Engineer: What is the starting design, and how does it sit?
The target is a DUF4912 domain-containing protein from Cerasicoccus: MSSSQSRVDSGVQSDPDTLRRIAKVIDHEDFAIDLASEPHLMLLPVAPGRFHAHWVLDPITLNAGRHMMGVSVDALKLVLRAYVFAHDTQDYAQAQSSVDFPVDGLDNSGYFDLKDEPPFIGGVLGLINASGHFRPLLRGGFISLPQPAPPPPPVESQQNPP
The starting minibinder, 67 residues long: MKTLVEFVKEILLHIRPKYYKSDKNLKEQGKQVEKQVREYLGKFFEKKFGVSPKKINKLFDKLKKEL

This is the structural model for those sequences.
């Protein structure tokens, strides 16, 4: 990782607590935490029907998933599956529908649009084969998305862009 | 590939609809999204990386001044 903003770039002490203290002083002024340090999938609301996803997928997990699906690498696709919910929930079984967004295995993030502007979503990064079989690799959190304004008043004074 | 600072800055550019400044509804949406993002990041990074929610909010405040 070429852009690491390491908290240990100063202070040469043998005591781990001293190194942690120096890193904490640096973080007091600037929050340069490298998101690439832990495998994860993060979903963040952006606007009605629009979210950001950020992920770190280690090659061992990816290759193990490909092996478990028993097909050639060229037949598998990496997708971000967005699950849509009508209610606030932490249970994927409550999903009303899902949308698969193809993603490049070399990417770490993207912005994604959902055409119905759902109120709640969850996400799973996973592999899908030609038959539609899906194997989860990383599970993201559940988030609420902002909703469009109520229908315009009779004056038509506002519009809610996508 | 992105640091937390770079990540939050990118999100702020998208949830601050500066190109819709004359639209009251879009300004309200941006405020609500920012509130949710602050809360989400605070909980997420506290649980995963031990970062205080106060530090996340300070980061947001600092970056809002730059944008």
């Amino acid at each position: 990782m070429s852009s690491s903003q390491s908290r240990v770039d100063s202070g040469v002490q043998s005591d781990p607590d001293t190194l942690r203290r120096i890193a904490k002083v640096i973080d007091h002024e600037d929050f340069a935490i490298d998101l690439a340090s832990e495998p994860h999938l993060m979903l963040l609301p952006v606007a009605p029907g629009r979210f950001h996803a950020h992920w770190v997928l280690d090659p061992i997990t990816l290759n193990a998933g490909r092996h478990m699906m028993g097909v050639s690498v060229d037949a598998l696709k990496l997708v971000l599956r967005a699950y849509v919910f009508a209610h606030d929930t932490q249970d994927y079984a409550q999903a009303q529908s899902s949308v698969d967004f193809p993603v490049d295995g070399l990417d770490n993030s993207g912005y994604f649009d959902l055409k119905d502007e759902p109120p709640f979503i969850g996400g799973v990064l996973g592999l899908i084969n030609a038959s539609g079989h899906f194997r989860p690799l990383l599970r993201g959190g559940f988030i609420s998305l902002p909703q469009p304004a109520p229908p315009p008043p009779p004056v038509e004074s506002q519009q809610n862009p996508p | 590939m992105k640091t937390l600072v770079e990540f939050v800055k990118e999100i702020l550019l998208h949830i601050r609809p500066k190109y819709y400044k004359s639209d009251k509804n879009l300004k309200e949406q941006g405020k609500q999204v920012e509130k949710q993002v602050r809360e989400y990041l605070g909980k997420f990074f506290e649980k995963k990386f031990g970062v205080s929610p106060k530090k996340i909010n300070k980061l947001f405040d600092k970056l809002k001044k730059e944008l």

Analyst: All structures and binding outcomes here are computed, not measured, and may be mistaken. In binder helix 1, F7 and I11 rest on the target's sheet around L44 and H52. Helix 2 runs across target M42 to V46, and helix 3 leans on target F31.

Engineer: Does changing the binder's I to M at position 11 and Y to W at position 40 weaken the interaction?

Analyst: Yes, the predicted interaction weakens. Binder I11 and Y40 both lie against target L44, and the variant has no reliable placement. Longer or bulkier side chains may fit poorly there.

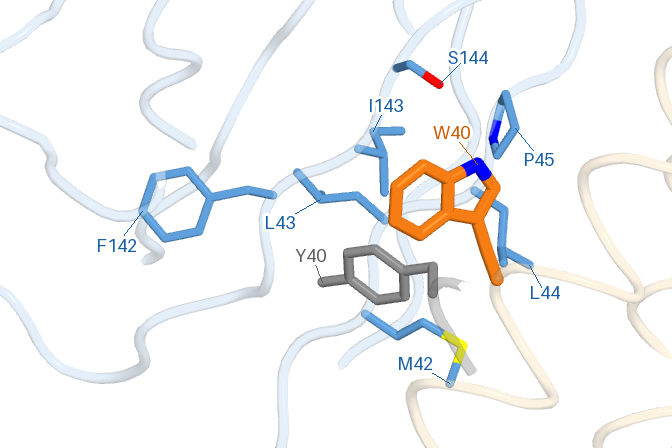
Y to W at position 40 near target M42 and L44, with the old side chain gray, the new orange and target residues blue. Dashes in these pictures mark polar contacts in a single prediction; the text follows the consensus of the predictions, so the two can differ.

Engineer: Is binding stronger or weaker with M to H at position 1 and E to D at position 10?

Analyst: Stronger, as predicted, making this the current lead. The binder shifts, its terminal H1 meets target D34, and the shorter D10 hydrogen-bonds to target Y111, which glutamate only grazes. Either mutation could be responsible.

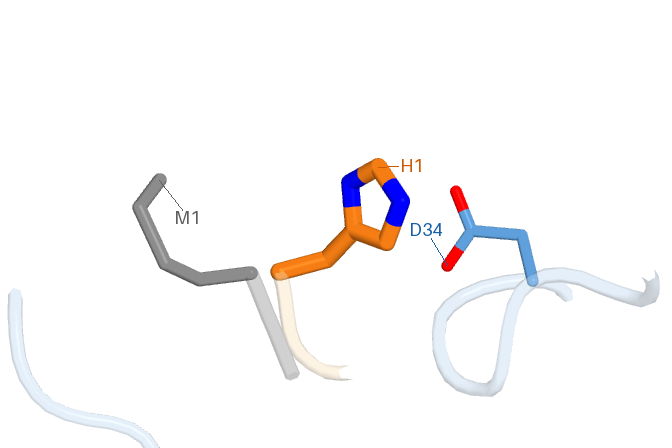
M to H at position 1 beside target D34, with the old binder overlaid on the new pose.

Engineer: Characterise the outcome of Y to D at position 19 and Q to F at position 29.

Analyst: Predicted binding is impaired. Binder loop residue Y19 and helix 2's Q29 hydrogen-bond to the target backbone at V46 and Q147. Neither new side chain can donate such a bond, which may matter, though the variant's pose is uncertain.

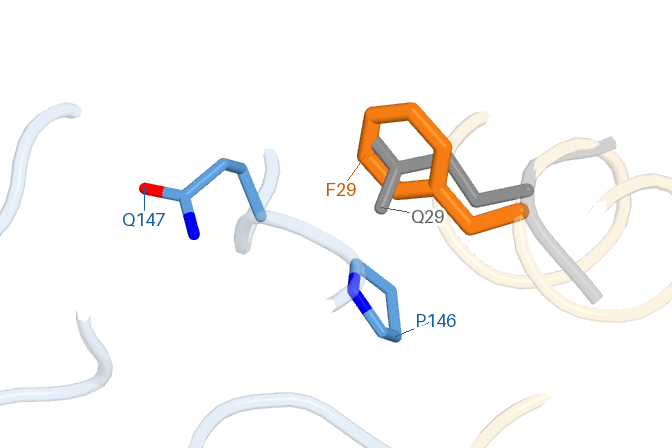
Q to F at position 29 near target P146 and Q147, overlaid on the earlier pose.

Engineer: Do R to K at position 16 and F to R at position 49 enhance affinity?

Analyst: Yes, computed affinity rises, and both are kept. Loop position 16 has no lasting contact either way. In helix 2, position 49 trades target I33 for F31 and A36. Arginine plausibly suits this acidic target loop.

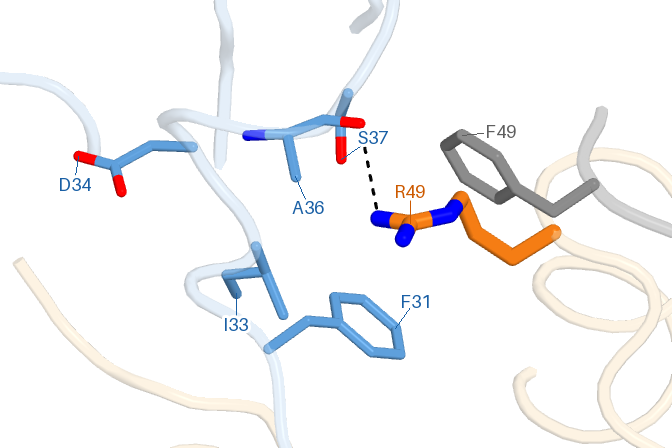
F to R at position 49 near target F31, I33 and A36.

Engineer: Do D to E at position 10 and R to F at position 49 weaken the interaction?

Analyst: Yes, greatly, in the prediction. The pose shifts, position 10 loses its hydrogen bond to target Y111, and F49 settles against target I33 and E38. Reverting both together leaves their separate costs unknown.

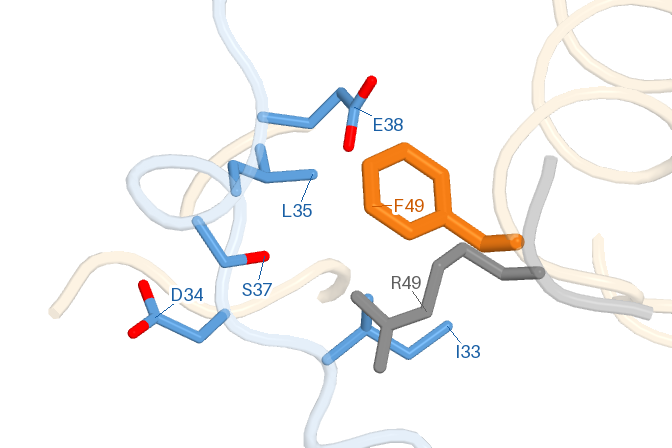
R to F at position 49 near target I33 and E38, with the old binder overlaid on the new pose.

Engineer: Is binding stronger or weaker with H to G at position 14, N to K at position 25 and V to N at position 37?

Analyst: Much weaker, as modelled. Glycine removes helix 1's histidine bond to target Y111, binder K25 only skims the target, and N37 gains a hydrogen bond to target P45's backbone. Bonds at the binder's N-terminus also rearrange, so no single cause stands out.

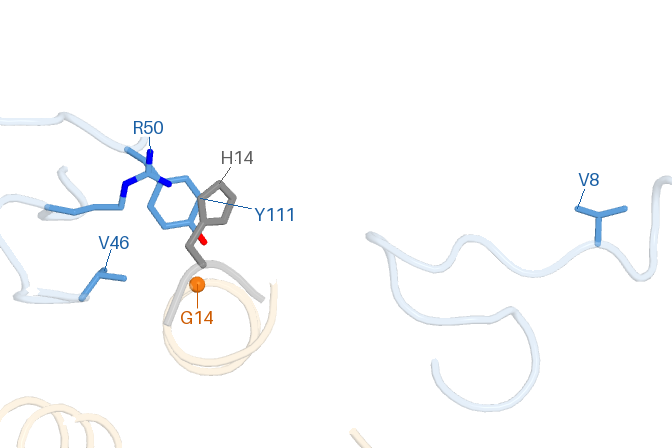
H to G at position 14 near target V46 and Y111.

Engineer: Characterise N to D at position 25, V to A at position 33 and K to R at position 55.

Analyst: Expected binding is impaired. Alanine gives up most of valine's packing against target P45, V46 and P146, possibly leaving a gap. Helix 3's R55 meets target F31 but lacks lysine's bond to target D27. Binder D25 remains peripheral.

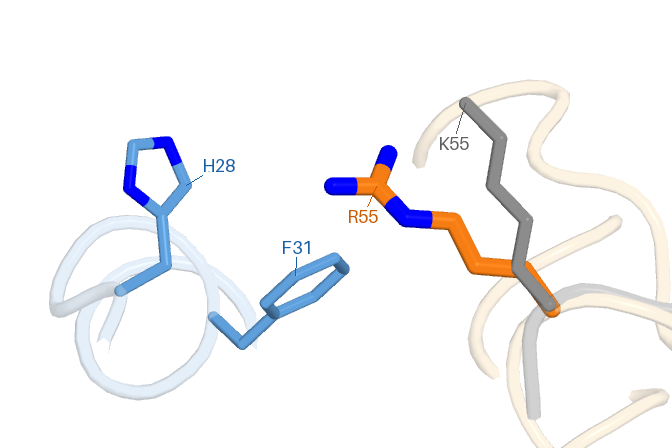
K to R at position 55 near target H28 and F31, with the old binder overlaid on the new pose.

Engineer: Do V to T at position 33, V to N at position 37 and K to R at position 48 enhance affinity?

Analyst: Yes, predicted affinity improves, and this becomes the current lead. Threonine, shaped like valine, preserves the packing. Binder N37 bonds to target P45's backbone, while R48 forms a salt bridge with target E38 and bonds to target P39's backbone. N37 also appears in a losing step, so its bond alone guarantees nothing.

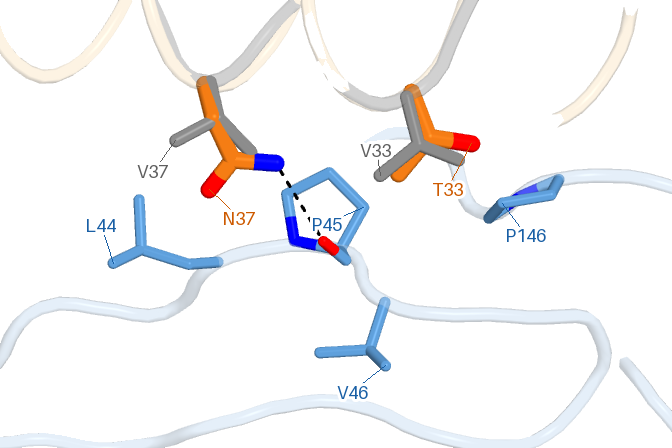
V to T at position 33 and V to N at position 37 near target L44, P45, V46 and P146.

Engineer: Do T to I at position 3 and N to W at position 37 weaken the interaction?

Analyst: Yes, the modelled loss is large, and no dependable pose emerges. Binder T3 has little contact to lose, whereas N37 sits against target L44 and P45, where tryptophan may be too bulky.

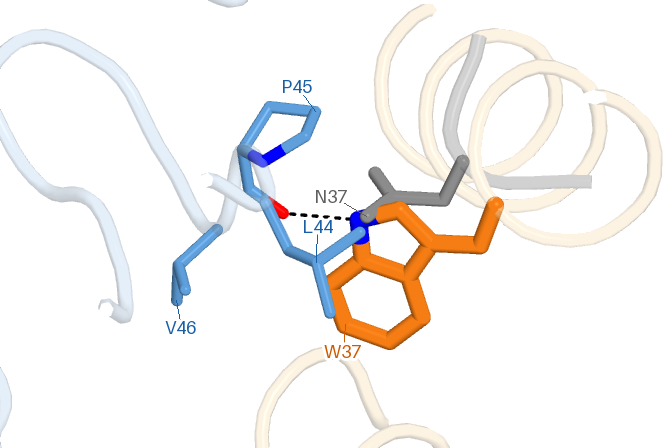
N to W at position 37 near target L44, P45 and V46.

Engineer: Is binding stronger or weaker with I to V at position 11, H to G at position 14 and Q to M at position 29?

Analyst: Stronger in the prediction, and all three carry forward. Binder M29 exchanges a hydrogen bond for broader packing against target P48 and P146 to P148, and a flexible nonpolar chain plausibly suits those prolines. V11 still reaches target L44. G14 again loses the bond to target Y111, so that bond is dispensable here.

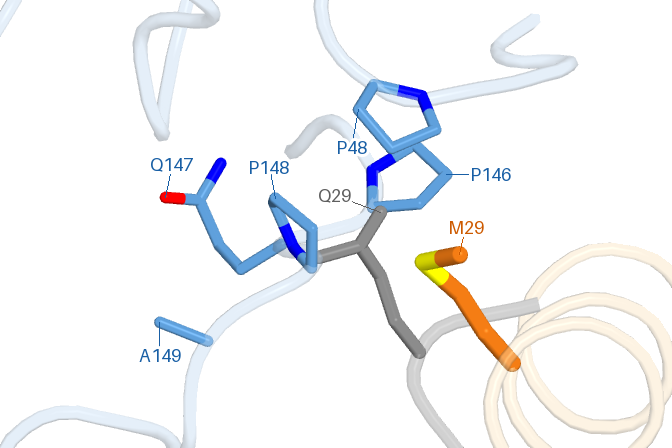
Q to M at position 29 near target P48, P146 and P148.

Engineer: Characterise F to Q at position 7, K to I at position 18 and R to H at position 49.

Analyst: Computed binding is severely impaired. Binder Q7 bonds to target H52 but gives up aromatic packing on target M42 and H54. H49 loses the salt bridge and backbone bond to target D34, and position 18 stays marginal. Either loss could explain it.

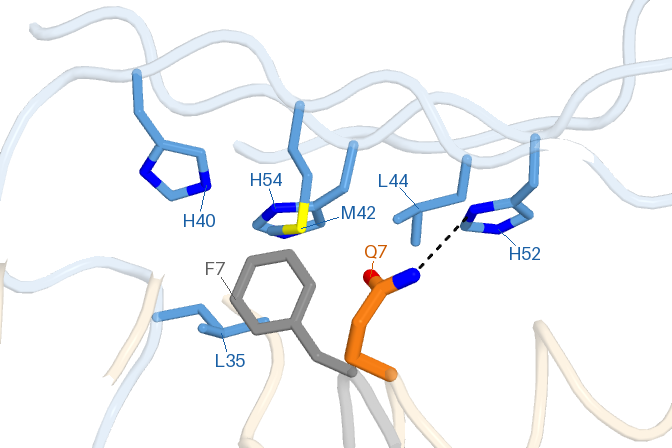
F to Q at position 7 near target M42, H52 and H54.

Engineer: Do F to L at position 7, Q to F at position 36 and E to K at position 46 enhance affinity?

Analyst: No, expected affinity is comparable, so the current lead stays. Leucine keeps nonpolar contact with target M42. Binder F36 loses hydrogen bonds to target S144 but meets target I143, perhaps compensating. Position 46 has no stable contact.

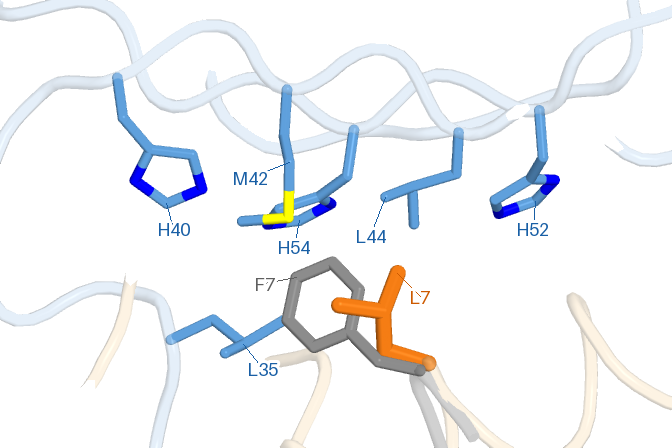
F to L at position 7 near target L35, M42 and L44.

Engineer: Do G to A at position 30 and Q to F at position 36 weaken the interaction?

Analyst: Yes, sharply, as predicted, with no trustworthy pose. F36 is tolerated in the previous step, which casts suspicion on alanine, though the accompanying mutations differ. Binder G30 has no persistent target contact to explain this.

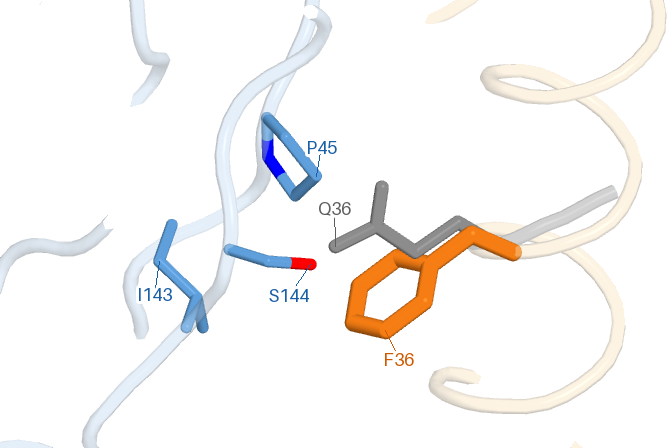
Q to F at position 36 near target P45, I143 and S144.

Engineer: Is binding stronger or weaker with L to E at position 13 and Q to K at position 32?

Analyst: Far weaker, as computed, and the placement is uncertain. Helix 1's L13 only brushes target V12 and Y111, and helix 2's Q32 makes no regular contact, so the contacts leave this unexplained.

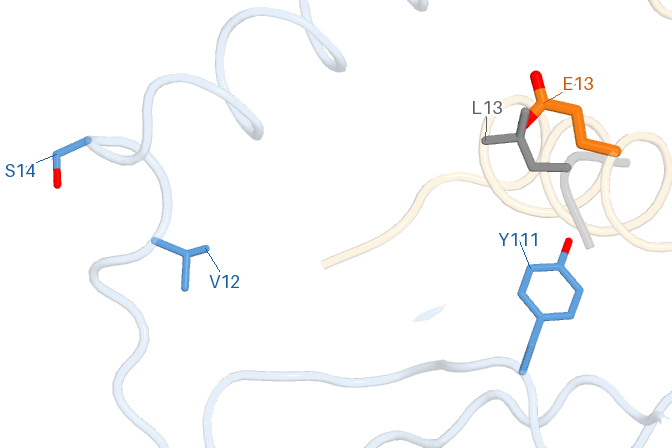
L to E at position 13 near target V12 and Y111.

Engineer: Characterise L to V at position 13, R to K at position 48 and L to V at position 63.

Analyst: Predicted binding is heavily impaired. Binder V13 meets target V12, and K48 pairs with target E38 but lacks arginine's contacts with target L35 and P39. In helix 3, V63 loses target I22. Shorter reach at 48 or 63 may be the cost.

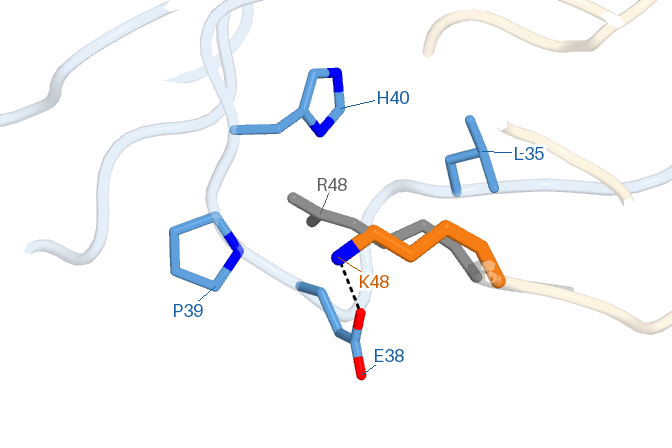
R to K at position 48 near target L35, E38 and P39.

Engineer: Do H to M at position 1, K to T at position 35 and L to M at position 59 enhance affinity?

Analyst: No, modelled affinity drops steeply, without a reliable pose. Methionine cannot reproduce histidine's side-chain bonding, so the link to target D107 may be lost. Replacing binder L59 may disturb packing on target F31, while binder K35 has no firm contact.

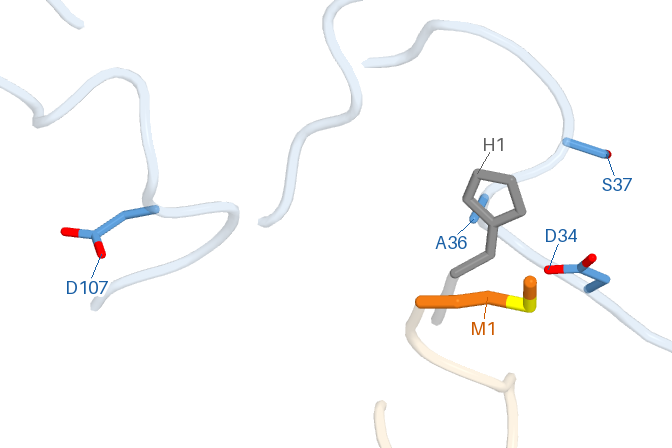
H to M at position 1 near target D34 and D107.

Engineer: Which design is best overall?

Analyst: The current lead, predicted to bind far better than the start. It carries the new residues H1, D10, V11, G14, K16, M29, T33, N37, R48 and R49.
Its sequence: HKTLVEFVKDVLLGIKPKYYKSDKNLKEMGKQTEKQNREYLGKFFEKRRGVSPKKINKLFDKLKKEL

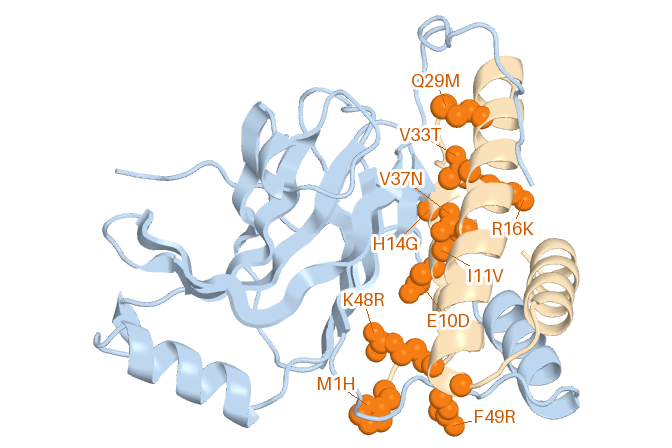
The final complex, with the target pale blue, the binder pale orange and side chains that differ from the start as orange spheres.

Engineer: What does this target want from a binder?

Analyst: The predictions favor nonpolar or aromatic side chains at binder positions 7, 11, 40, 41 and 44, covering target M42 and L44. Along the target's prolines, they favor methionine at 29, valine-sized bulk at 33 and a compact hydrogen-bond donor at 37. Around that core, they favor binder H1 near target D107, aspartate at 10, arginines at 48 and 49 along the acidic loop, and leucines at 59 and 63 against target F31 and I22.

They disfavor variants with tryptophan at 37 or 40, glutamine at 7, alanine at 30 or 33, or a replacement for binder L13. Because the mutations come in groups, each single-position preference remains an inference.